# Mutating a minibinder against L-rhamnose mutarotase

The target was bacterial L-rhamnose mutarotase.

Target sequence: MPAPRTPRRVASVIRLRPEHAERYRELHRAVPGPVLDALSRAHVTNYSIFLRDHTLFAYFEYTGDDYEADMAAIAADPETQQWWTLTDPCQQPLDSAQPGERWVTGAELFPLY

Starting binder: GPDLEAMTNKELLEYAGIMREQMVASTLESEALAASGEDTEESAEERAAYRRYLRREIIKAKAIIVRNRERRRAASQ

A model of the two together, with the target as the first chain:
Amino acid sequence: MPAPRTPRRVASVIRLRPEHAERYRELHRAVPGPVLDALSRAHVTNYSIFLRDHTLFAYFEYTGDDYEADMAAIAADPETQQWWTLTDPCQQPLDSAQPGERWVTGAELFPLY
Amino acid sequence: GPDLEAMTNKELLEYAGIMREQMVASTLESEALAASGEDTEESAEERAAYRRYLRREIIKAKAIIVRNRERRRAASQ
């Protein structure tokens, strides 16, 4: 078995369209089990989404050994793709988002373990 | 569509992102036309079919990325 890995911490930001804010909240009251399973298979833990005004903040920890492959596997999952057809129209990427990016990742400035 | 097998992982990520933004734009257009009553059943179905095509392209691109990473990892063992 591979040795335990130090968690990678990922924090990111996206805007919430005001006209879809109630819908977005409602959607997250019952995230589909297959979507949660895809996250678990990709070694995502301690996943939280916070809302302040119209800014969404996501935080999760990643304990796998190939981050790019695991993130791509989540994105390739058909149940996750279907879920994103519901949540994506609610969100507006920041102007600073790079091509292919929706949630903009923040730099970790100060970790306290 | 384009030959995804010829793309690098960076190009595949950009491609998938563009397809995903086009899906969002298409969804918002359908919502606006439905709200105005200016849509037809035929045009709405054409946009829905286009969104299904875009979704398949995204899944395909991401699957290639995963496969490429697995091959690189295996080759380094």
């Amino acid at each position: 078995m591979p040795a335990p890995r130090t968690p990678r911490r990922v924090a990111s930001v996206i805007r919430l369209r005001p006209e879809h804010a109630e819908r977005y909240r409602e959607l997250h009251r019952a995230v589909p089990g297959p979507v949660l399973d895809a996250l678990s298979r990709a070694h995502v833990t301690n996943y939280s989404i916070f809302l302040r005004d119209h800014t969404l903040f996501a935080y999760f920890e990643y304990t796998g050994d190939d981050y790019e492959a695991d993130m791509a596997a989540i994105a390739a999952d058909p149940e996750t793709q279907q879920w994103w057809t519901l949540t994506d129209p609610c969100q507006q990427p920041l102007d600073s988002a790079q091509p292919g990016e929706r949630w903009v990742t923040g730099a970790e400035l100060f970790p306290l373990y | 569509g384009p030959d995804l097998e010829a793309m690098t992982n960076k190009e595949l990520l950009e491609y998938a992102g563009i397809m995903r933004e086009q899906m969002v734009a298409s969804t918002l257009e359908s919502e606006a036309l439905a709200a105005s009553g200016e849509d037809t059943e035929e045009s709405a179905e054409e946009r829905a079919a286009y969104r299904r095509y875009l979704r398949r392209e995204i899944i395909k691109a991401k699957a290639i990325i995963v496969r490429n990473r697995e091959r690189r990892r295996a080759a380094s063992q």

All structures and binding effects here were predicted from modelled interfaces, not measured.

## Round 1: E14→K/E46→A/R73→A

Binder E14 rested against target P99, E46 had no steady contact, and R73 formed a salt bridge with target D65. Introducing these mutations lowered predicted binding, so the starting design remained the incumbent. The variant could not be placed reliably on the target. Losing the bridge or reversing the charge at 14 may have contributed.

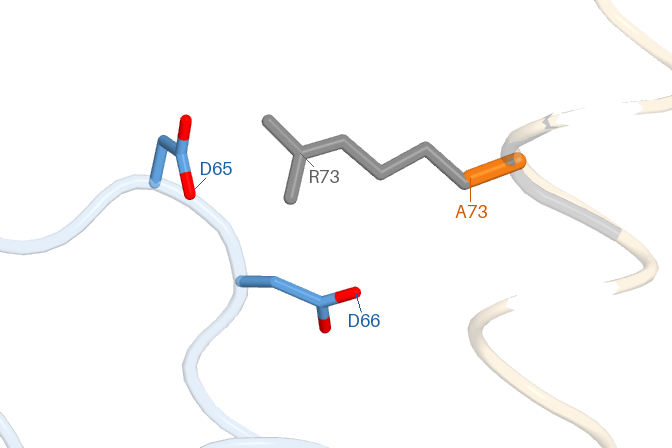
R73→A overlaid on the earlier pose near target D65 and D66, with the old side chain gray, the new one orange and target residues blue. These views use one predicted model apiece and draw its polar contacts as dashes; only those that persist from model to model count as bonds in the text.

## Round 2: R20→G/L28→Y/R55→G/V66→R

Binder R20 lay against target W84 and R102 and paired with D88, while L28 grazed R17, H20 and P89. Binder R55 hydrogen-bonded to target Q82 and the P78 backbone, and V66 touched A72. Modelled binding worsened sharply and the set was dropped. No trustworthy pose emerged, plausibly because the glycines erased the arginines' polar contacts and destabilized both helices.

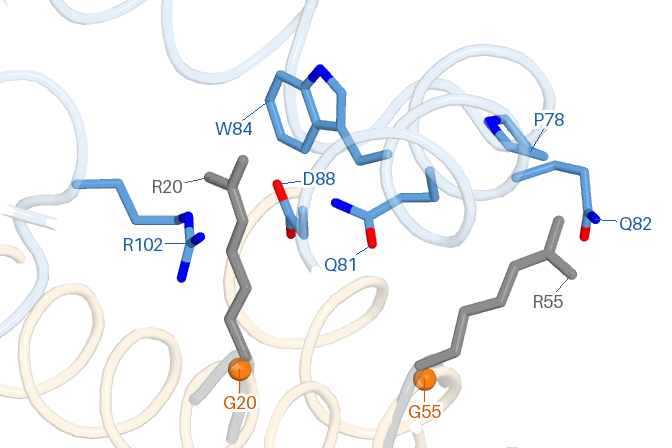
R20→G and R55→G on the earlier pose, near target P78, Q82, W84 and D88.

## Round 3: N9→D/V24→L/V66→L

Binder N9 brushed target E68, V24 sat against D88, and V66 against A72. The predicted result was a large loss relative to the incumbent, which stayed. The binding mode was unresolved. The longer leucines may have crowded the interface, and aspartate may have repelled target E68.

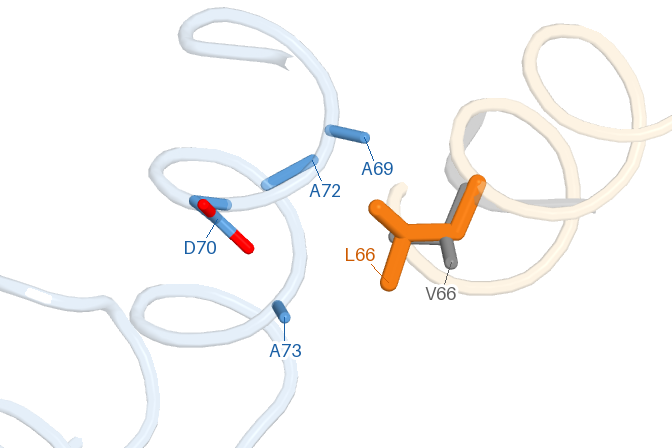
V66→L on the earlier pose, near target A69, A72 and A73.

## Round 4: R20→L/V24→K/R55→F

Binder R20 and V24 both met target D88, and R55 bonded to P78 and Q82. These mutations greatly lowered predicted binding and were discarded. No dependable complex was modelled. Leucine and phenylalanine cannot donate side-chain hydrogen bonds, which probably mattered at these polar sites.

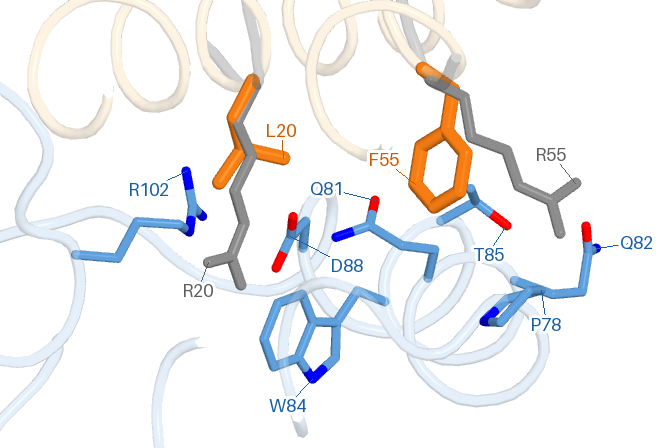
R55→F and R20→L on the earlier pose, near target P78, Q82, W84 and D88.

## Round 5: V24→A/E31→Q/K62→E

Binder V24 contacted target D88, E31 hydrogen-bonded to H20, and K62 lay across A75 and A76. Computed binding fell steeply, leaving the incumbent in place. The pose was uncertain. Alanine offers less packing surface, and glutamate has a shorter nonpolar stem than lysine, so thinner contact was one possible cause.

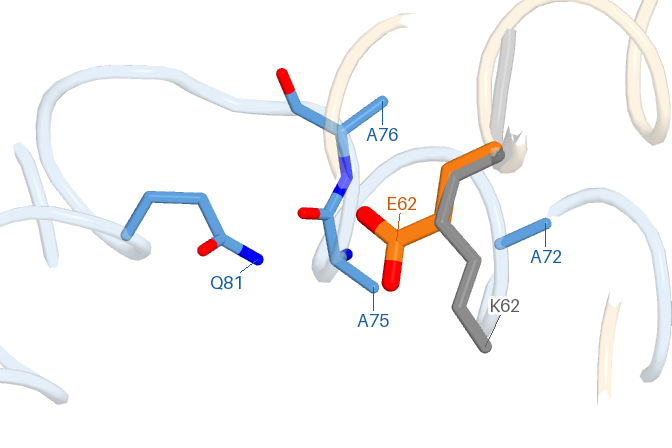
K62→E on the earlier pose, near target A72, A75 and A76.

## Round 6: L13→V/T27→I/I64→E/R69→K

Binder L13 grazed target E68, T27 touched P89, and I64 had no steady contact. Binder R69 formed salt bridges with target D66 and E68 and lay against A69. The prediction was a large gain, and this variant became the incumbent.

Binder I27 now covered target T85 as well as P89, K69 kept both salt bridges, and V13 and E64 made no steady contact. Elsewhere, binder M23 gained packing with target T85, L28 with P89, and I59 with A76. Replacing threonine's hydroxyl with hydrocarbon plausibly suited the proline ring and the T85 methyl group, although no mutation was tested alone.

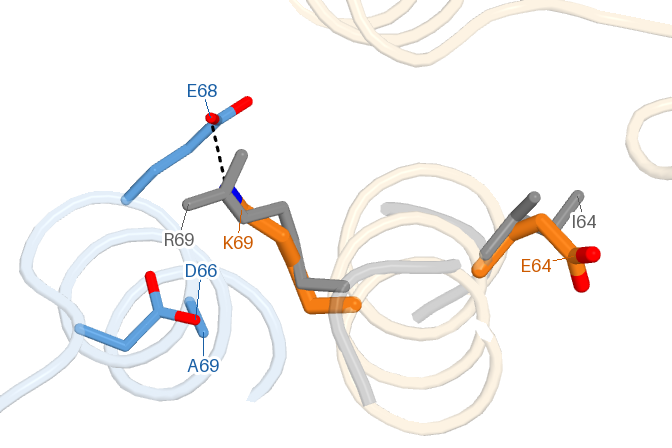
R69→K and I64→E, with target D66, E68 and A69.

## Round 7: R20→Q/M23→V/I27→R/K62→L

Binder R20 paired with target D88, M23 and I27 shared T85, and K62 spanned A72, A75 and A76. Introducing this set reduced predicted binding heavily, and it was not kept. No convincing pose was found. Likely liabilities were the missing charge at 20 and a new charge facing the nonpolar target P89.

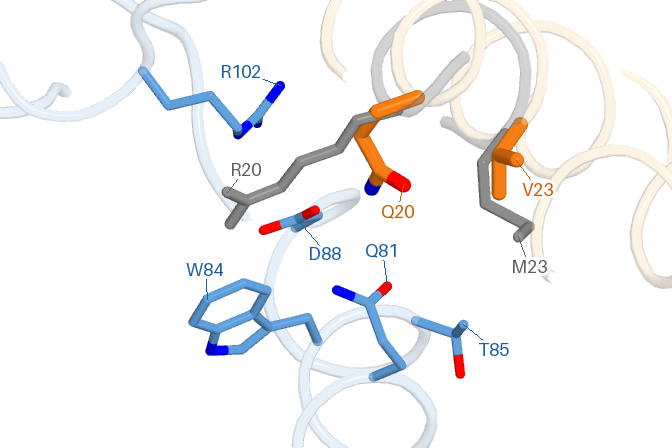
R20→Q and M23→V on the earlier pose, near target W84, T85 and D88.

## Round 8: R20→Y/M23→S/V66→F

Binder R20 engaged target W84 and D88, M23 touched T85, and V66 sat on A72 and A73. Modelled binding became much worse, so the incumbent stood. The variant's position was unclear. Tyrosine could not replace the salt bridge, serine shortened the reach, and phenylalanine may have been too bulky against the alanines.

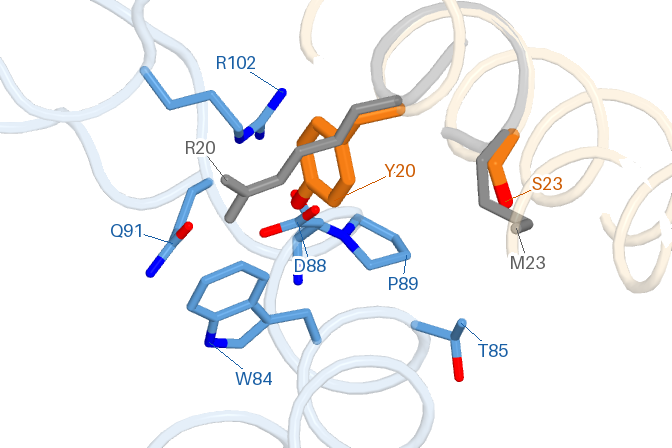
R20→Y and M23→S on the earlier pose, near target W84, T85 and D88.

## Round 9: G1→M/M19→L/A74→G

Binder G1 at the N-terminus, M19 in helix 1 and A74 in helix 2 all lacked steady target contacts. The result was a predicted gain, making this variant the incumbent. The new residues made no steady contacts either, and binder I58 lost its packing against target Q81. The contacts did not explain the improvement.

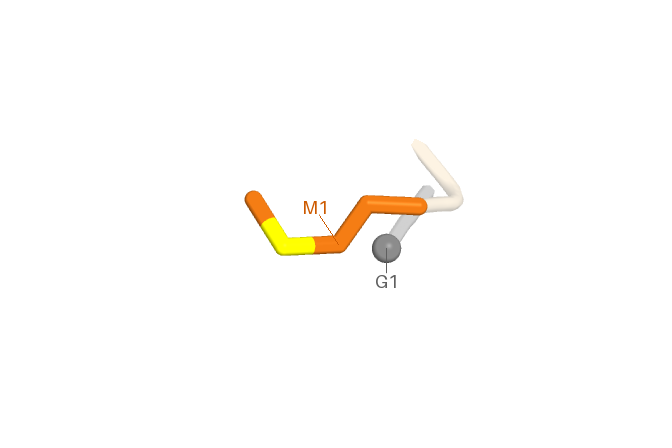
G1→M, with no target residue close enough to draw.

## Round 10: M23→G/E31→Q/A63→G

Binder M23 lay against target T85, E31 bonded to H20, and A63 skimmed A76. These mutations lowered predicted binding substantially and were rejected. No reliable pose resulted. A glycine in each helix may have loosened the scaffold, on top of removing the methionine's packing.

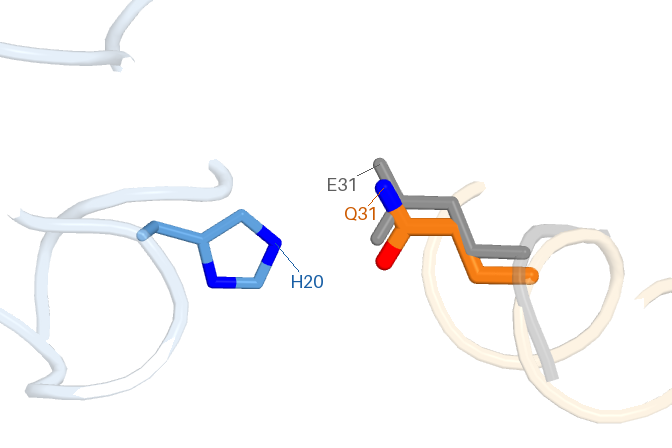
E31→Q on the earlier pose, near target H20.

## Round 11: V24→M/L28→A/K69→R

Binder V24 touched target D88, L28 rested on P89, and K69 bridged to D66 and E68. Computed binding worsened greatly, and the incumbent held. The complex was poorly defined. Arginine had made those same bridges earlier, so added length at 24 or lost bulk at 28 seemed likelier causes.

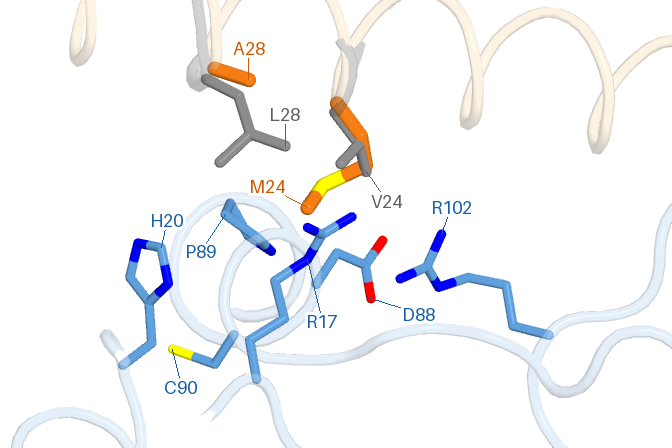
V24→M and L28→A on the earlier pose, near target D88 and P89.

## Round 12: N9→Q/E31→D/V66→G

Binder N9 lightly touched target E68, E31 bonded to H20, and V66 covered A72 and A73. The variant was predicted to bind far more weakly and was set aside. It had no credible pose. Aspartate may have fallen short of the histidine, while glycine left no side chain to meet the alanines.

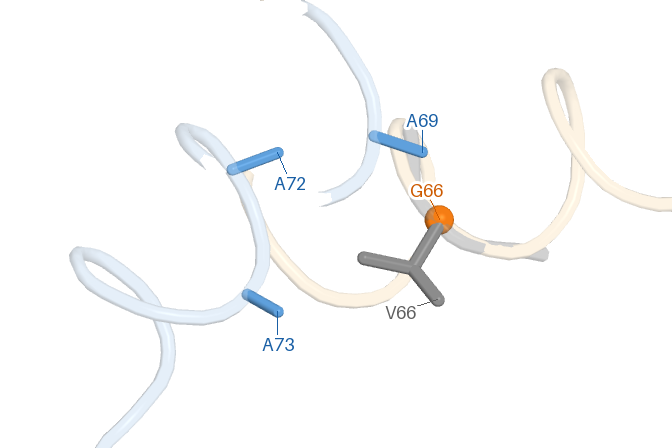
V66→G on the earlier pose, near target A69, A72 and A73.

## Round 13: V13→I/G17→Q/I27→A/V66→I

Binder V13 and G17 grazed target G100, I27 covered T85 and P89, and V66 met A72 and A73. Introducing these mutations cut predicted binding sharply, so none was retained.

The binder adopted a different pose. Its I13 and Q17 had no steady contacts, A27 only brushed target R23 and L86, and I66 landed on P99. Reduced packing at 27 or crowding at 17 may have disfavored the original arrangement.

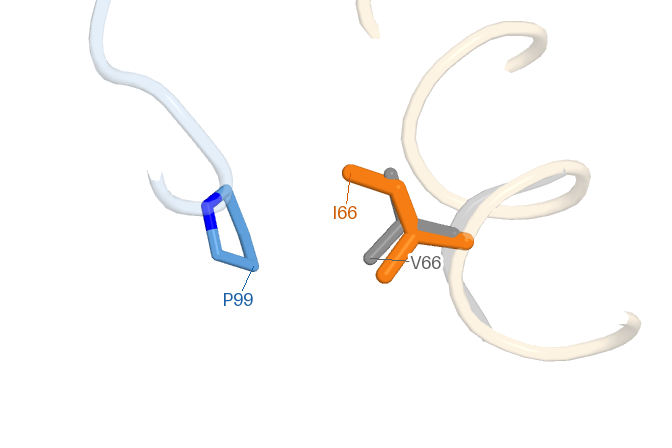
V66→I near target P99, with the old binder laid onto the new pose.

## Round 14: E14→D/E21→Y/L28→I/K69→R

Binder E14 touched target P99, E21 formed a salt bridge with R102, L28 met P89, and K69 paired with D66 and E68. Modelled binding dropped steeply, and the incumbent remained. No pose could be trusted. The other swaps were conservative, making the loss of the acid opposite target R102 a reasonable suspect.

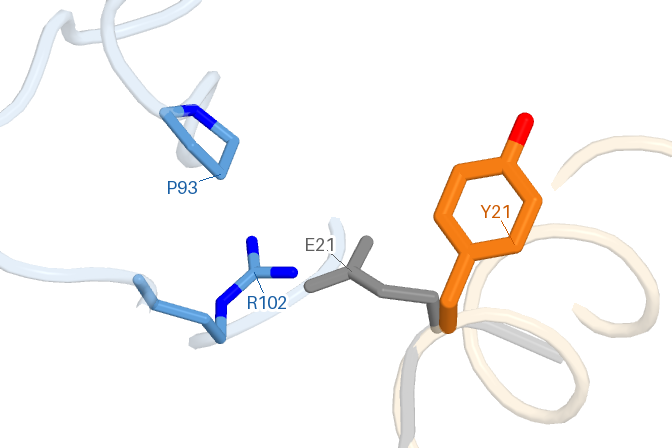
E21→Y on the earlier pose, near target P93 and R102.

## Round 15: R20→Y/E21→Y/L28→Q/I58→G

Binder R20 and E21 paired with target D88 and R102 respectively, L28 lay on P89, and I58 skimmed Q81. The prediction was a large loss, and the set was discarded. Placement was again uncertain, probably in part because neutral tyrosines could make neither salt bridge.

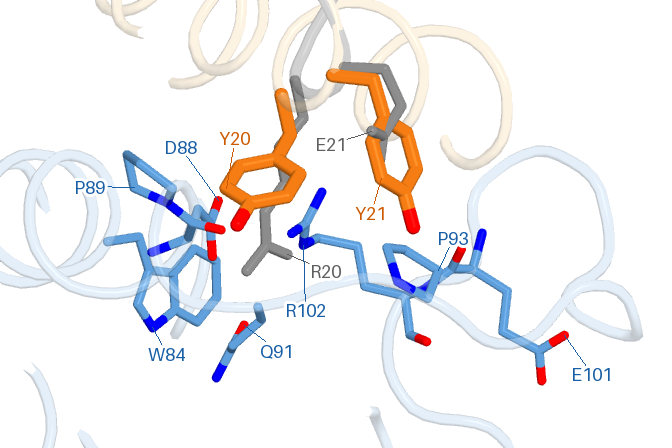
E21→Y and R20→Y on the earlier pose, near target W84, D88 and R102.

## Round 16: L28→I/R55→P/I59→S/V66→E

Binder L28 touched target P89, R55 bonded to the P78 backbone, I59 nestled against A76, P78 and Q81, and V66 covered A72 and A73. These mutations greatly weakened predicted binding and were not adopted.

Binder I28 only grazed target R17, and P55 only grazed Q81. Binder S59 hydrogen-bonded to target Q81 and the A76 backbone, while E66 touched A69 near the like-charged D66. Binder E31 lost target H20, and I65 lost A72. The new hydrogen bonds apparently could not offset lost packing, charge repulsion and a proline within a helix.

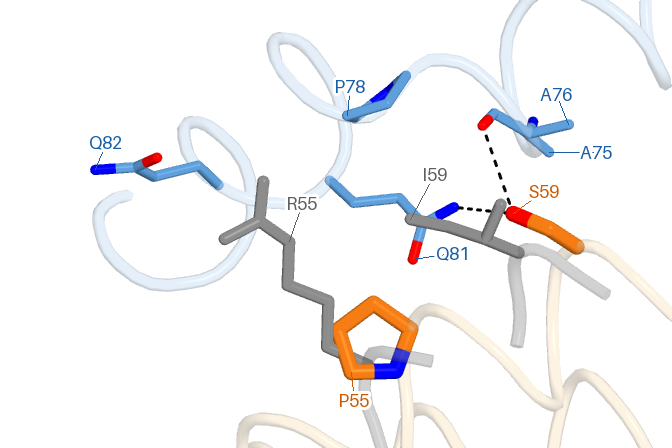
I59→S and R55→P, with target A76, P78 and Q81.

## Round 17: E21→S/V24→M/I59→Q

Binder E21 paired with target R102, V24 touched D88, and I59 lay against A76, P78 and Q81. Computed binding worsened markedly, leaving the incumbent unchanged. No firm pose emerged. Serine gave up the salt bridge, and glutamine probably suited the alanine and proline less well than isoleucine.

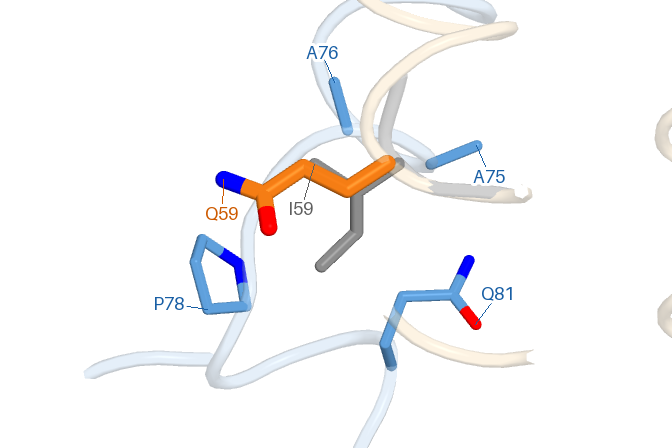
I59→Q on the earlier pose, near target A76, P78 and Q81.

## Round 18: N9→P/R20→H/I59→A/K62→M

Binder N9 brushed target E68, R20 engaged W84, D88 and R102, I59 met A76, P78 and Q81, and K62 spanned A72, A75 and A76. The result was a large predicted loss, so the incumbent stayed.

Binder H20 still touched target W84 but offered D88 a hydrogen bond in place of the salt bridge. Binder M62 kept the alanine contacts, A59 barely reached target A76 and Q81, and P9 had no steady contact. Binder E31, R55 and K69 lost their links to target H20, P78 and D66 respectively, suggesting a general loosening.

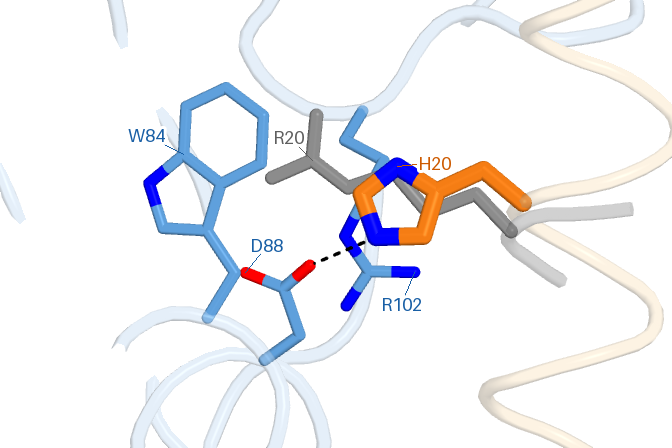
R20→H, with target W84, D88 and R102.

## Round 19: N9→M/I27→L/R55→Y

Binder N9 grazed target E68, I27 covered T85 and P89, and R55 bonded to the P78 backbone. Introducing this set lowered predicted binding severely, and it was dropped. The pose was unresolved. Tyrosine may have missed the backbone carbonyl, or leucine's different branching may have fitted poorly.

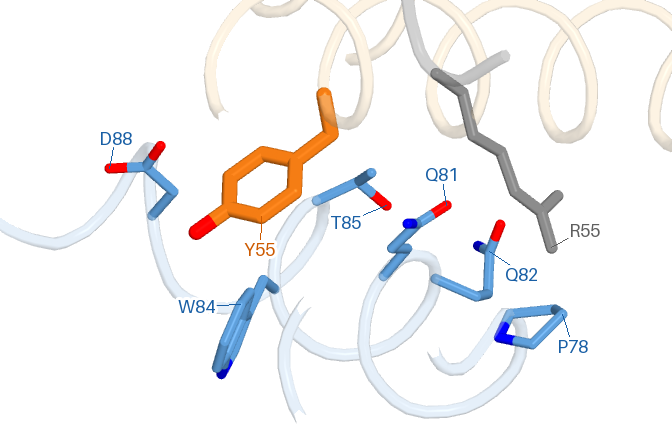
R55→Y on the earlier pose, near target P78, Q81 and Q82.

## The resulting design

The best design came from round 9 and carried G1→M/L13→V/M19→L/T27→I/I64→E/R69→K/A74→G. It had a confidently modelled interface and was predicted to bind far better than the start.

Final binder: MPDLEAMTNKELVEYAGILREQMVASILESEALAASGEDTEESAEERAAYRRYLRREIIKAKAEIVRNKERRRGASQ

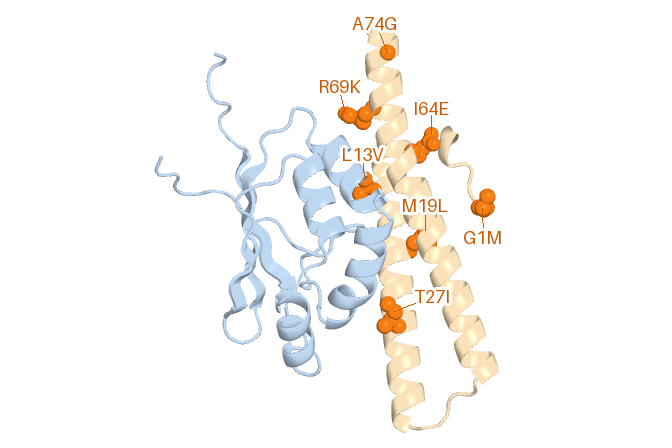
The final complex, with the target pale blue, the binder pale orange and the changed side chains as orange spheres.

## What the target wanted

On binder helix 1, the predictions favored arginine at 20 against target W84 and D88, with glutamates at 21 for R102, at 31 for H20 and at 14 beside P99. Nonpolar packing came from binder M23, I27 and L28 over target T85 and P89, and from a compact V24 against D88.

On helix 2, they favored arginine at 55 for the target P78 backbone and isoleucine at 59 against A76, P78 and Q81. The target's A72, A73, A75 and A76 suited hydrocarbon, supplied by binder I65, V66 and the stem of K62. A positive residue at 69, lysine in the best design, paired with target D66 and E68.

The predictions argued against neutralizing the salt bridges at 20 and 21, resizing the valines at 24 and 66, shrinking the nonpolar contacts, placing an acid near target D66, or putting glycine or proline at helical contact positions. Because every round combined mutations, these preferences remained inferences about individual positions.